# Reading a nanobody interface on a DUF2007 domain

The surface this nanobody covers runs from the acidic N-terminus of its target, across several strands, to a helical segment and the loop that follows. The target is a DUF2007 domain-containing protein from Tautonia. The structures and mutational effects that follow are a model's predictions, plausible but never measured.

Target sequence: MDNEELTPCYQALSLMEAKFIADQLNAEGIKAISDGQDMQDFLGPWEGNPRVYVRRVDIPRAEKWLAEYEKNRKRHADEDAARGQ

Starting nanobody: QVQLQESGGGLVQPGGSLTLSCAASGYTDGIFVTGWFRQAPGKENEGVAAIRRSDGDTTYADSVKGRFTISRDNAKDTVYLRMNSLKPEDTAIYYCASLVVDLEDLETDEYWGQGTQVTVSS

Predicted complex (target, then binder):
């Protein structure tokens, strides 16, 4: 597989989350794109899970950032569930 | 550079079926998403269906769900739109379009076909 091949690195829960993650990866200097860009705007959300993509060579860097993101998302979800009592 | 060529349009009666084809050529390795769009006279261009290259997942406009199916030939750079239960309101010029990603910098470009006419007479 080519090191520059566009490779999915995350399955988001929504197009909004996918765009957010792509923006954050780009802010970290990791080039990324997400589902729902450009001509896709008119179609709305994909029926399946929207994805975030990076080049294959960037997967290790993206996975490190995503591991922290997922930990923080899980922690916030647990806190919200407890608070909703 | 990507070039897209539609085919399969024509005149059909309400309730009829057509299958449109979109053949891609050129730098097809960068194709990220291919979709079908349509424009009726005096109306805005609207999305009909799209298929994601990475996993073949699909999305449809509400107005065509259950009647239209987008698919891709695994061995060819060709995308299809099978249209069943056609209605007069499906009358439009149908366009194939692809979002293509430059794999070095992830810049994107849109490429559009020339369009194929579908007419559903009442």
């Amino acid at each position: 597989m080519d090191n520059e091949e566009l490779t999915p690195c995350y399955q988001a829960l929504s197009l909004m989350e996918a765009k957010f993650i792509a923006d954050q990866l780009n802010a970290e200097g990791i080039k990324a794109i997400s589902d729902g860009q450009d001509m896709q705007d008119f179609l709305g959300p994909w029926e399946g899970n929207p994805r975030v993509y990076v080049r294959r060579v960037d997967i290790p860097r993206a996975e490190k950032w995503l591991a922290e993101y997922e930990k923080n998302r899980k922690r916030h979800a647990d806190e919200d569930a407890a608070r909703g009592q | 550079q990507v070039q897209l060529q539609e085919s399969g349009g024509g005149l059909v009666q309400p309730g009829g079926s057509l299958t449109l084809s979109c053949a891609a050529s050129g730098y097809t390795d960068g194709i990220f998403v291919t979709g079908w769009f349509r424009q009726a006279p005096g109306k805005e261009n609207e999305g009909v269906a799209a298929i994601r290259r990475s996993d073949g997942d699909t999305t449809y406009a509400d107005s065509v769900k259950g009647r239209f199916t987008i698919s891709r030939d695994n061995a060819k750079d060709t995308v299809y739109l099978r249209m069943n239960s056609l209605k007069p309101e499906d009358t439009a010029i149908y366009y194939c379009a692809s979002l293509v990603v430059d794999l070095e910098d992830l810049e994107t470009d849109e490429y559009w076909g020339q369009g194929t006419q579908v007419t559903v007479s009442s």

Residues are numbered sequentially along each chain, without an antibody numbering scheme. Mutations are always in the binder, and each variant is built on the running best, initially the starting design.

## L99F+L103S

What the L99F+L103S variant does to predicted binding, relative to the running best, is reduce it. Both positions lie in CDR3. Leu99 rests against target Asp38, whereas phenylalanine meets Met39 and Phe42. Ser103 hydrogen-bonds to target Glu4 but gives up leucine's nonpolar contact with Leu6, which binder Leu106 also loses. Poorer coverage of Leu6 may contribute, though neither mutation is isolated.

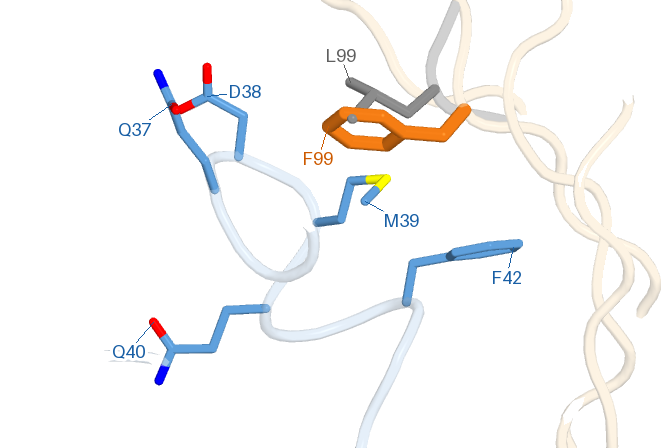
L99F is shown near target Asp38, Met39 and Phe42, with the old side chain gray, the new one orange and target residues blue. These views use one predicted model apiece and draw its polar contacts as dashes; the text counts only contacts that most of the models share.

## L99N+L106Y

Our model estimates that L99N+L106Y greatly diminishes binding. It cannot place this variant reliably, so only the old contacts offer clues. Leu99 adjoins target Asp38, while Leu106, also in CDR3, fits against Leu6, Lys31, Ala32 and Ile33. Tyrosine may be too bulky there, and the polar Asn99 may add to the cost.

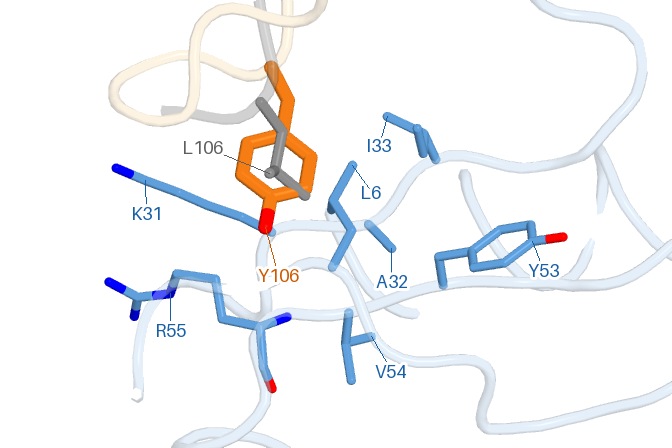
L106Y is shown with target Leu6, Lys31, Ala32 and Ile33.

## V33A+V101I

Introduce V33A+V101I and what you get is a decline in predicted binding. In CDR1, valine touches target Met39 and Trp46, while alanine touches Met39 and Phe42. In CDR3, Ile101 keeps valine's partners, Leu6 and Ile33. The binder shifts, gaining some contacts while its Phe32 leaves target Ile33 and its Leu106 leaves Leu6. The larger isoleucine could be responsible, but the pair cannot establish that.

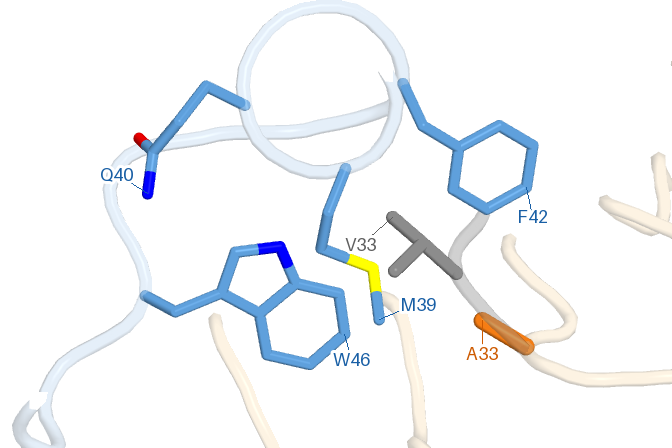
V33A is shown with target Met39, Phe42 and Trp46.

## D57E+T59I+L99T

What D57E+T59I+L99T does to predicted binding is essentially nothing. In CDR2, Glu57 preserves aspartate's hydrogen bond to the backbone of target Gly48. Ile59 still lies against Leu43 and Trp46 but lacks the hydroxyl that bonded to the Pro45 backbone. Thr99 leaves Asp38 and only grazes Met39. Neither that hydroxyl nor leucine at 99 appears indispensable.

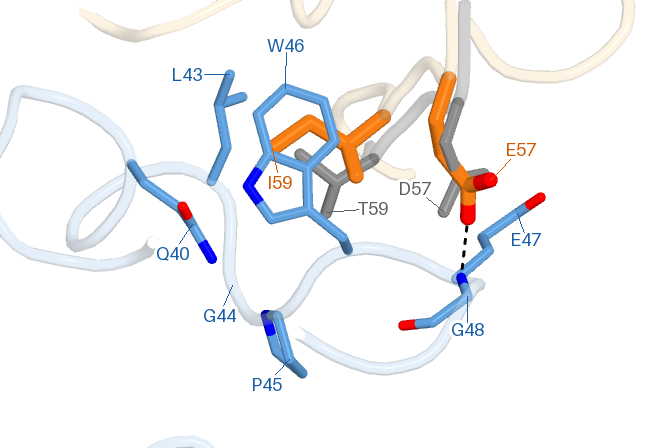
T59I and D57E are shown along the target loop from Leu43 to Gly48.

## R52Y+L99A

The model estimates that R52Y+L99A weakens binding. Arg52 in CDR2 forms a salt bridge with target Asp35, hydrogen-bonds to Tyr53 and leans on Trp46, although it sits near the like-charged Arg51. Tyrosine touches Asp35 and Tyr53 without either polar bond. Ala99 trades Asp38 for Phe42, and the binder shifts. The lost charge pair is a plausible cause, which a new salt bridge between binder Asp57 and target Arg51 apparently does not offset.

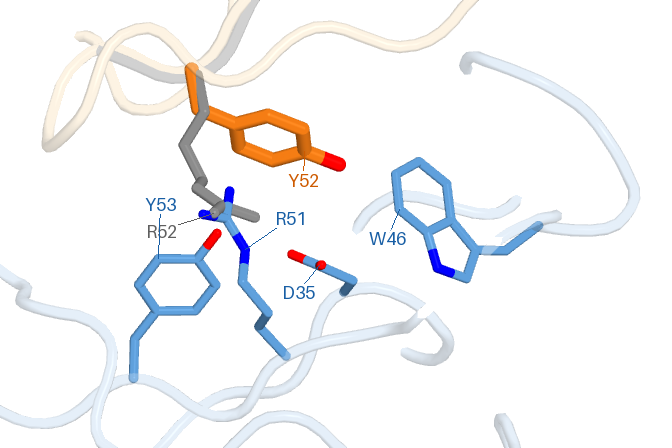
R52Y is shown with target Asp35, Trp46, Arg51 and Tyr53, the old binder superimposed on the new pose.

## A97N+L99P

Introduce A97N+L99P and predicted binding falls sharply. The original Ala97, at the base of CDR3, skims target Met39, and Leu99 contacts Asp38. The variant has no dependable modelled placement. Proline restricts the backbone and removes an amide hydrogen, while asparagine adds polar bulk, so either could disturb the loop.

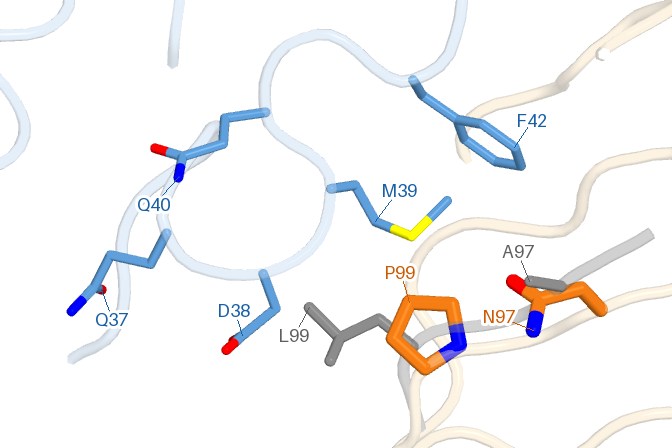
L99P and A97N are shown near target Asp38, Met39 and Phe42.

## T59Y+L103S

Relative to the running best, T59Y+L103S does essentially nothing to predicted binding. Tyr59 keeps target Leu43 and Trp46 as neighbours but loses the hydrogen bond to Pro45. Ser103 only brushes Glu4, Leu6 and Arg55, and the binder shifts, exchanging contacts elsewhere. Serine is tolerated in this setting, which suggests that Phe99 contributed to the decline with L99F+L103S.

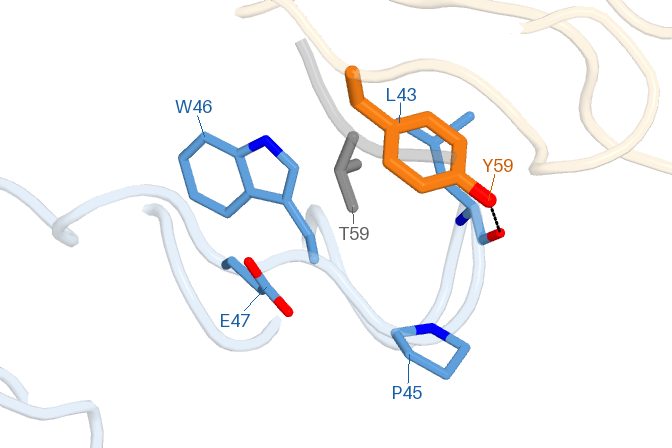
T59Y is shown with target Leu43, Pro45 and Trp46.

## R52S+S98L

Our model estimates that R52S+S98L diminishes binding, and it leaves the binder's position uncertain. Serine is uncharged and probably too short to replace the bonds from Arg52 to target Asp35 and Tyr53. Leucine adds bulk in CDR3 where Ser98 only grazed Met39. Both variants lacking Arg52 fare worse, which suggests that it matters, although each carries a second mutation.

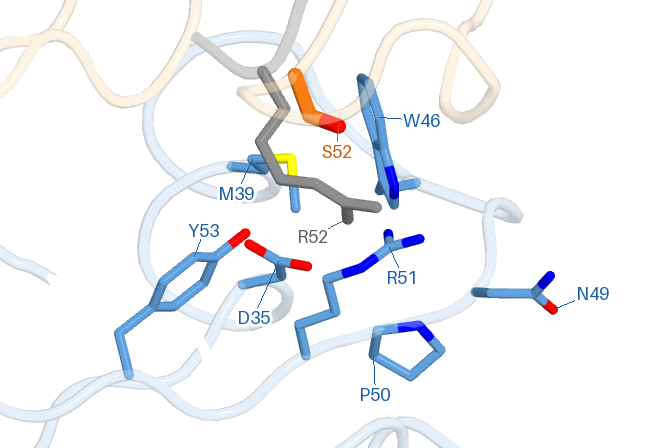
R52S is shown with target Asp35, Trp46, Arg51 and Tyr53.

## G30L+E110Q

Introduce G30L+E110Q and what you get is an improvement in predicted binding. Gly30 in CDR1 has no steady partner, whereas leucine lightly touches target Glu4 and Leu6. Glu110 in CDR3 hydrogen-bonds to the Met39 backbone but lies near the negative Asp38; neutral glutamine instead settles against Phe42. The binder shifts, bringing its Val33 to target Phe42, Ala50 to Leu43 and Ser54 to Tyr53, while losing some other contacts. Relief of repulsion and added nonpolar surface may both help. This variant becomes the running best.

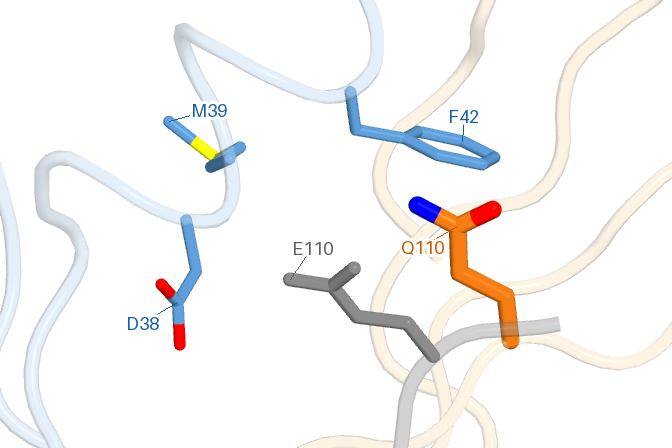
E110Q is shown with target Asp38, Met39 and Phe42.

## L30F+V33F

What L30F+V33F does to predicted binding, relative to the new running best, is reduce it. Phe30 loses leucine's light contact with target Glu4 and Leu6. Phe33 keeps Met39 and Phe42 but exchanges Trp46 for Leu43, while binder Thr59 loses both Leu43 and its hydrogen bond to Pro45. The ring at 33 may be crowding this hydrophobic patch.

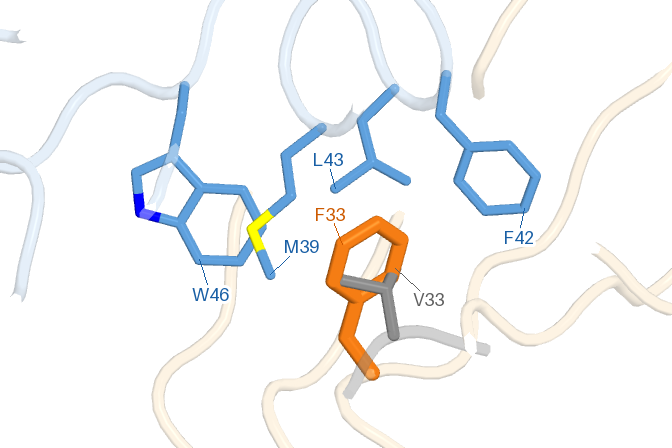
V33F is shown with target Met39, Phe42, Leu43 and Trp46.

## D29S+D57T

The model estimates that D29S+D57T boosts binding. Asp29 in CDR1 sits against target Asp2, pressing negative charges together. Serine hydrogen-bonds to Asp2 instead and also touches Glu5. Asp57, which by now rests on Trp46, becomes a threonine that scarcely reaches it. Turning repulsion into a hydrogen bond is the likelier explanation, though it is not tested alone. Both mutations are carried forward.

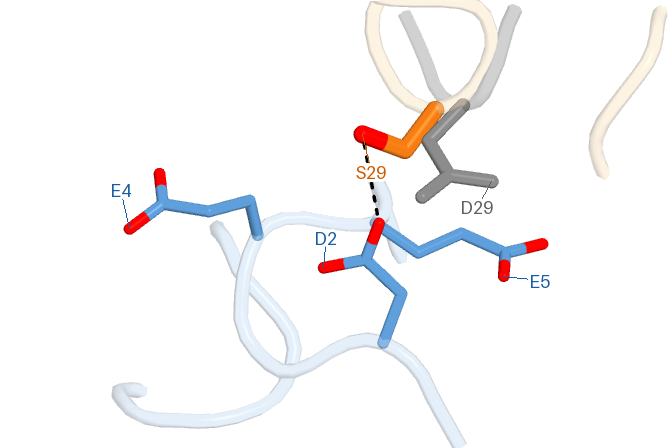
D29S is shown with target Asp2, Glu4 and Glu5.

## R53K+E104D

Introduce R53K+E104D and you get no real shift in predicted binding. Arg53 in CDR2 forms a salt bridge with target Glu5; lysine stays against Glu5 without making that bridge here. Glu104 in CDR3 has no steady partner, and aspartate merely brushes Lys31. Both mutations conserve charge, which may explain the tolerance. The running best stands.

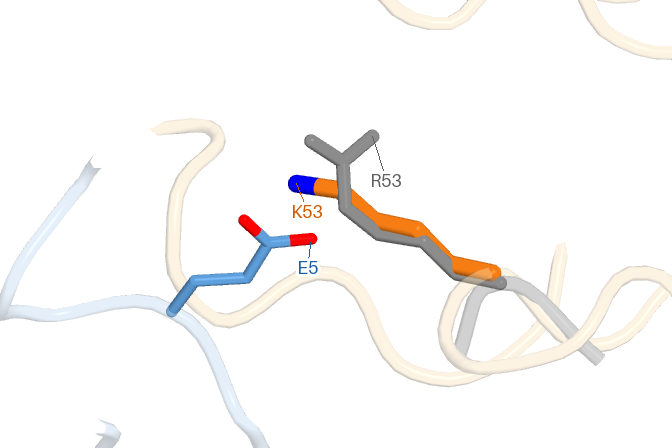
R53K is shown with target Glu5.

## F32L+V33A+R53K

What F32L+V33A+R53K does to predicted binding is improve it. Phe32 in CDR1 touches target Ile33, Asp35, Met39 and Tyr53, whereas leucine sits between Leu6 and Tyr53. Ala33 retains valine's partners, Met39, Phe42 and Trp46, and Lys53 keeps the Glu5 salt bridge. Binder Thr108 gains packing against target Asp38.

Smaller side chains may let CDR1 seat more comfortably. However, V33A earlier belonged to a variant that fared worse and R53K to a neutral one, so the gain can be credited only to the combination. It becomes the running best.

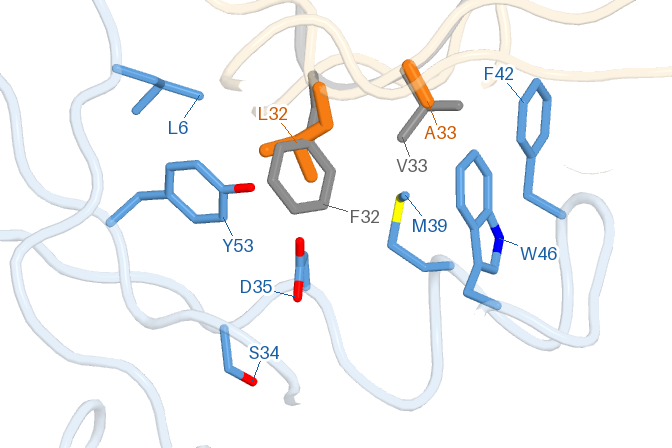
F32L and V33A are shown with target Leu6, Met39, Phe42, Trp46 and Tyr53.

## E107T+D109E

Our model estimates that E107T+D109E leaves binding about the same. In CDR3, residue 107 only skims target Ile33 as either glutamate or threonine, and neither acid at 109 finds a steady partner. These side chains seem too peripheral to matter much, and neither mutation is kept.

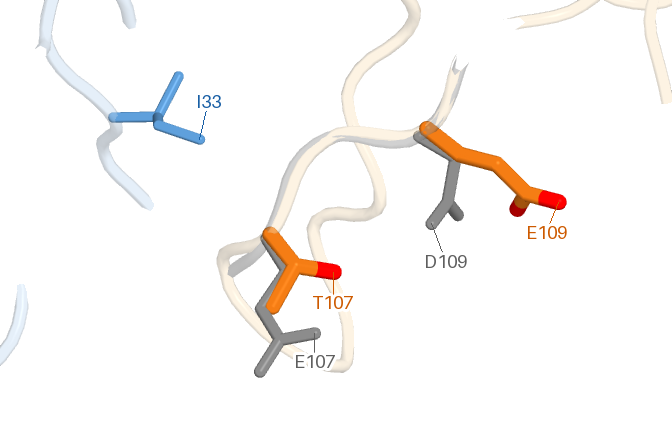
E107T and D109E are shown with target Ile33.

## E104D+E107T

Introduce E104D+E107T and what you get is no appreciable shift in predicted binding. Residue 104 grazes target Lys31, and residue 107 grazes Ile33, both before and after mutation. Shortening side chains at the rim of the interface apparently costs little and gains little. The running best is unchanged.

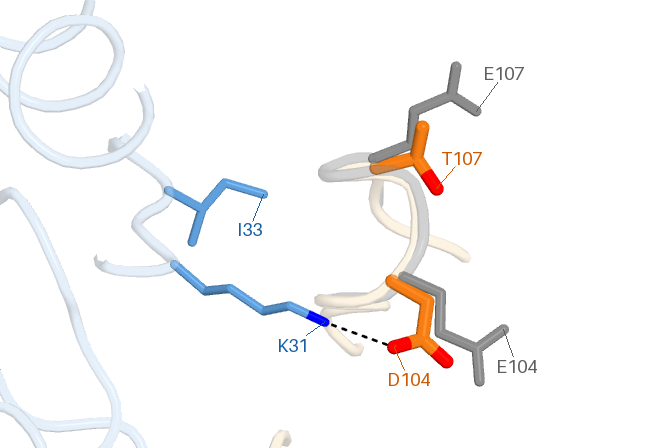
E104D and E107T are shown with target Lys31 and Ile33.

## L30I+S54L+T58R

What L30I+S54L+T58R does to predicted binding is reduce it greatly. Ile30 keeps leucine's contact with target Leu6. In CDR2, Ser54 fits against Pro8 and hydrogen-bonds to Tyr53; leucine loses both interactions, lying against Leu6 and Tyr53 instead. Arg58 gives up threonine's faint contact with Trp46. Binder Ser29 also loses its hydrogen bonds to Asp2 and the Leu6 backbone. Bulk at 54, or the branching of Ile30, may displace CDR1.

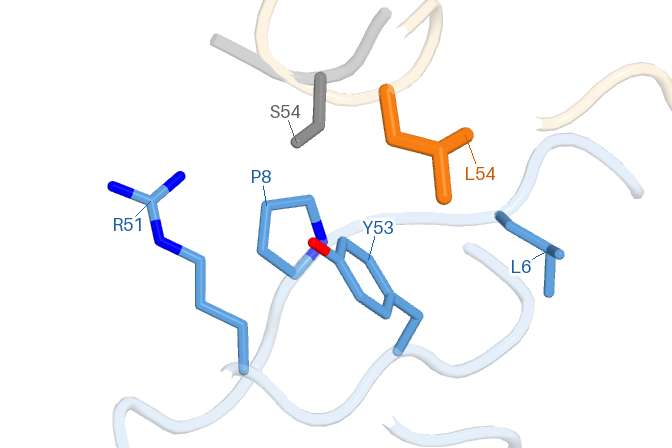
S54L is shown with target Leu6, Pro8, Arg51 and Tyr53.

## The resulting design and what the target favors

The best design overall carries D29S+G30L+F32L+V33A+R53K+D57T+E110Q. It is predicted to bind far better than the starting nanobody, and its interface is modelled with confidence.

Final sequence: QVQLQESGGGLVQPGGSLTLSCAASGYTSLILATGWFRQAPGKENEGVAAIRKSDGTTTYADSVKGRFTISRDNAKDTVYLRMNSLKPEDTAIYYCASLVVDLEDLETDQYWGQGTQVTVSS

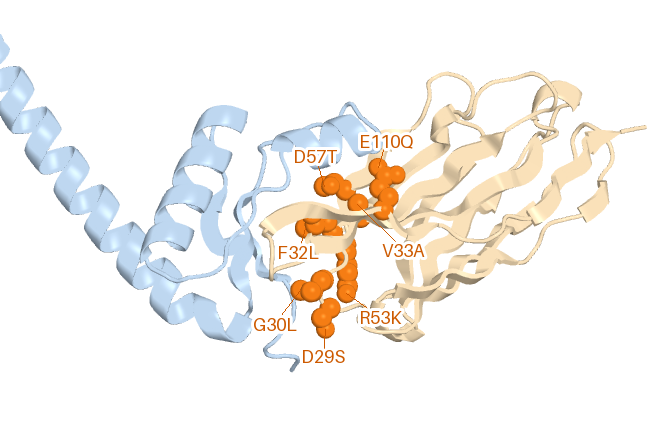
The whole final complex is shown with the target pale blue, the binder pale orange and side chains that differ from the start as orange spheres.

The predictions favor moderately sized aliphatic side chains over the target's strands: binder Leu30, Leu32 and Val101 cover Leu6, with Leu32 also meeting Tyr53 and Val101 meeting Ile33. The target patch of Met39, Phe42, Leu43 and Trp46 is covered by small residues at binder positions 33, 50 and 97, together with framework Phe37, Thr59 and Leu99. Position 59 also accepts larger side chains, and positions 104, 107 and 109 tolerate the modest changes tried.

Around this core, the predictions favor complementary charge: binder Arg52 against target Asp35, a basic residue at 53 against Glu5, and Asp55 against Arg51. Small hydroxyl side chains suit positions 29, 54 and 108, where they hydrogen-bond to target Asp2, Tyr53 and Asp38, respectively.

Although every mutation was assessed in combination, the predictions argue against acids at 29 and 110, where the target is itself negative, and against losing Arg52. They also discourage proline at 99, a bulky residue at 54, and aromatic rings at 30, 33, 99 and 106.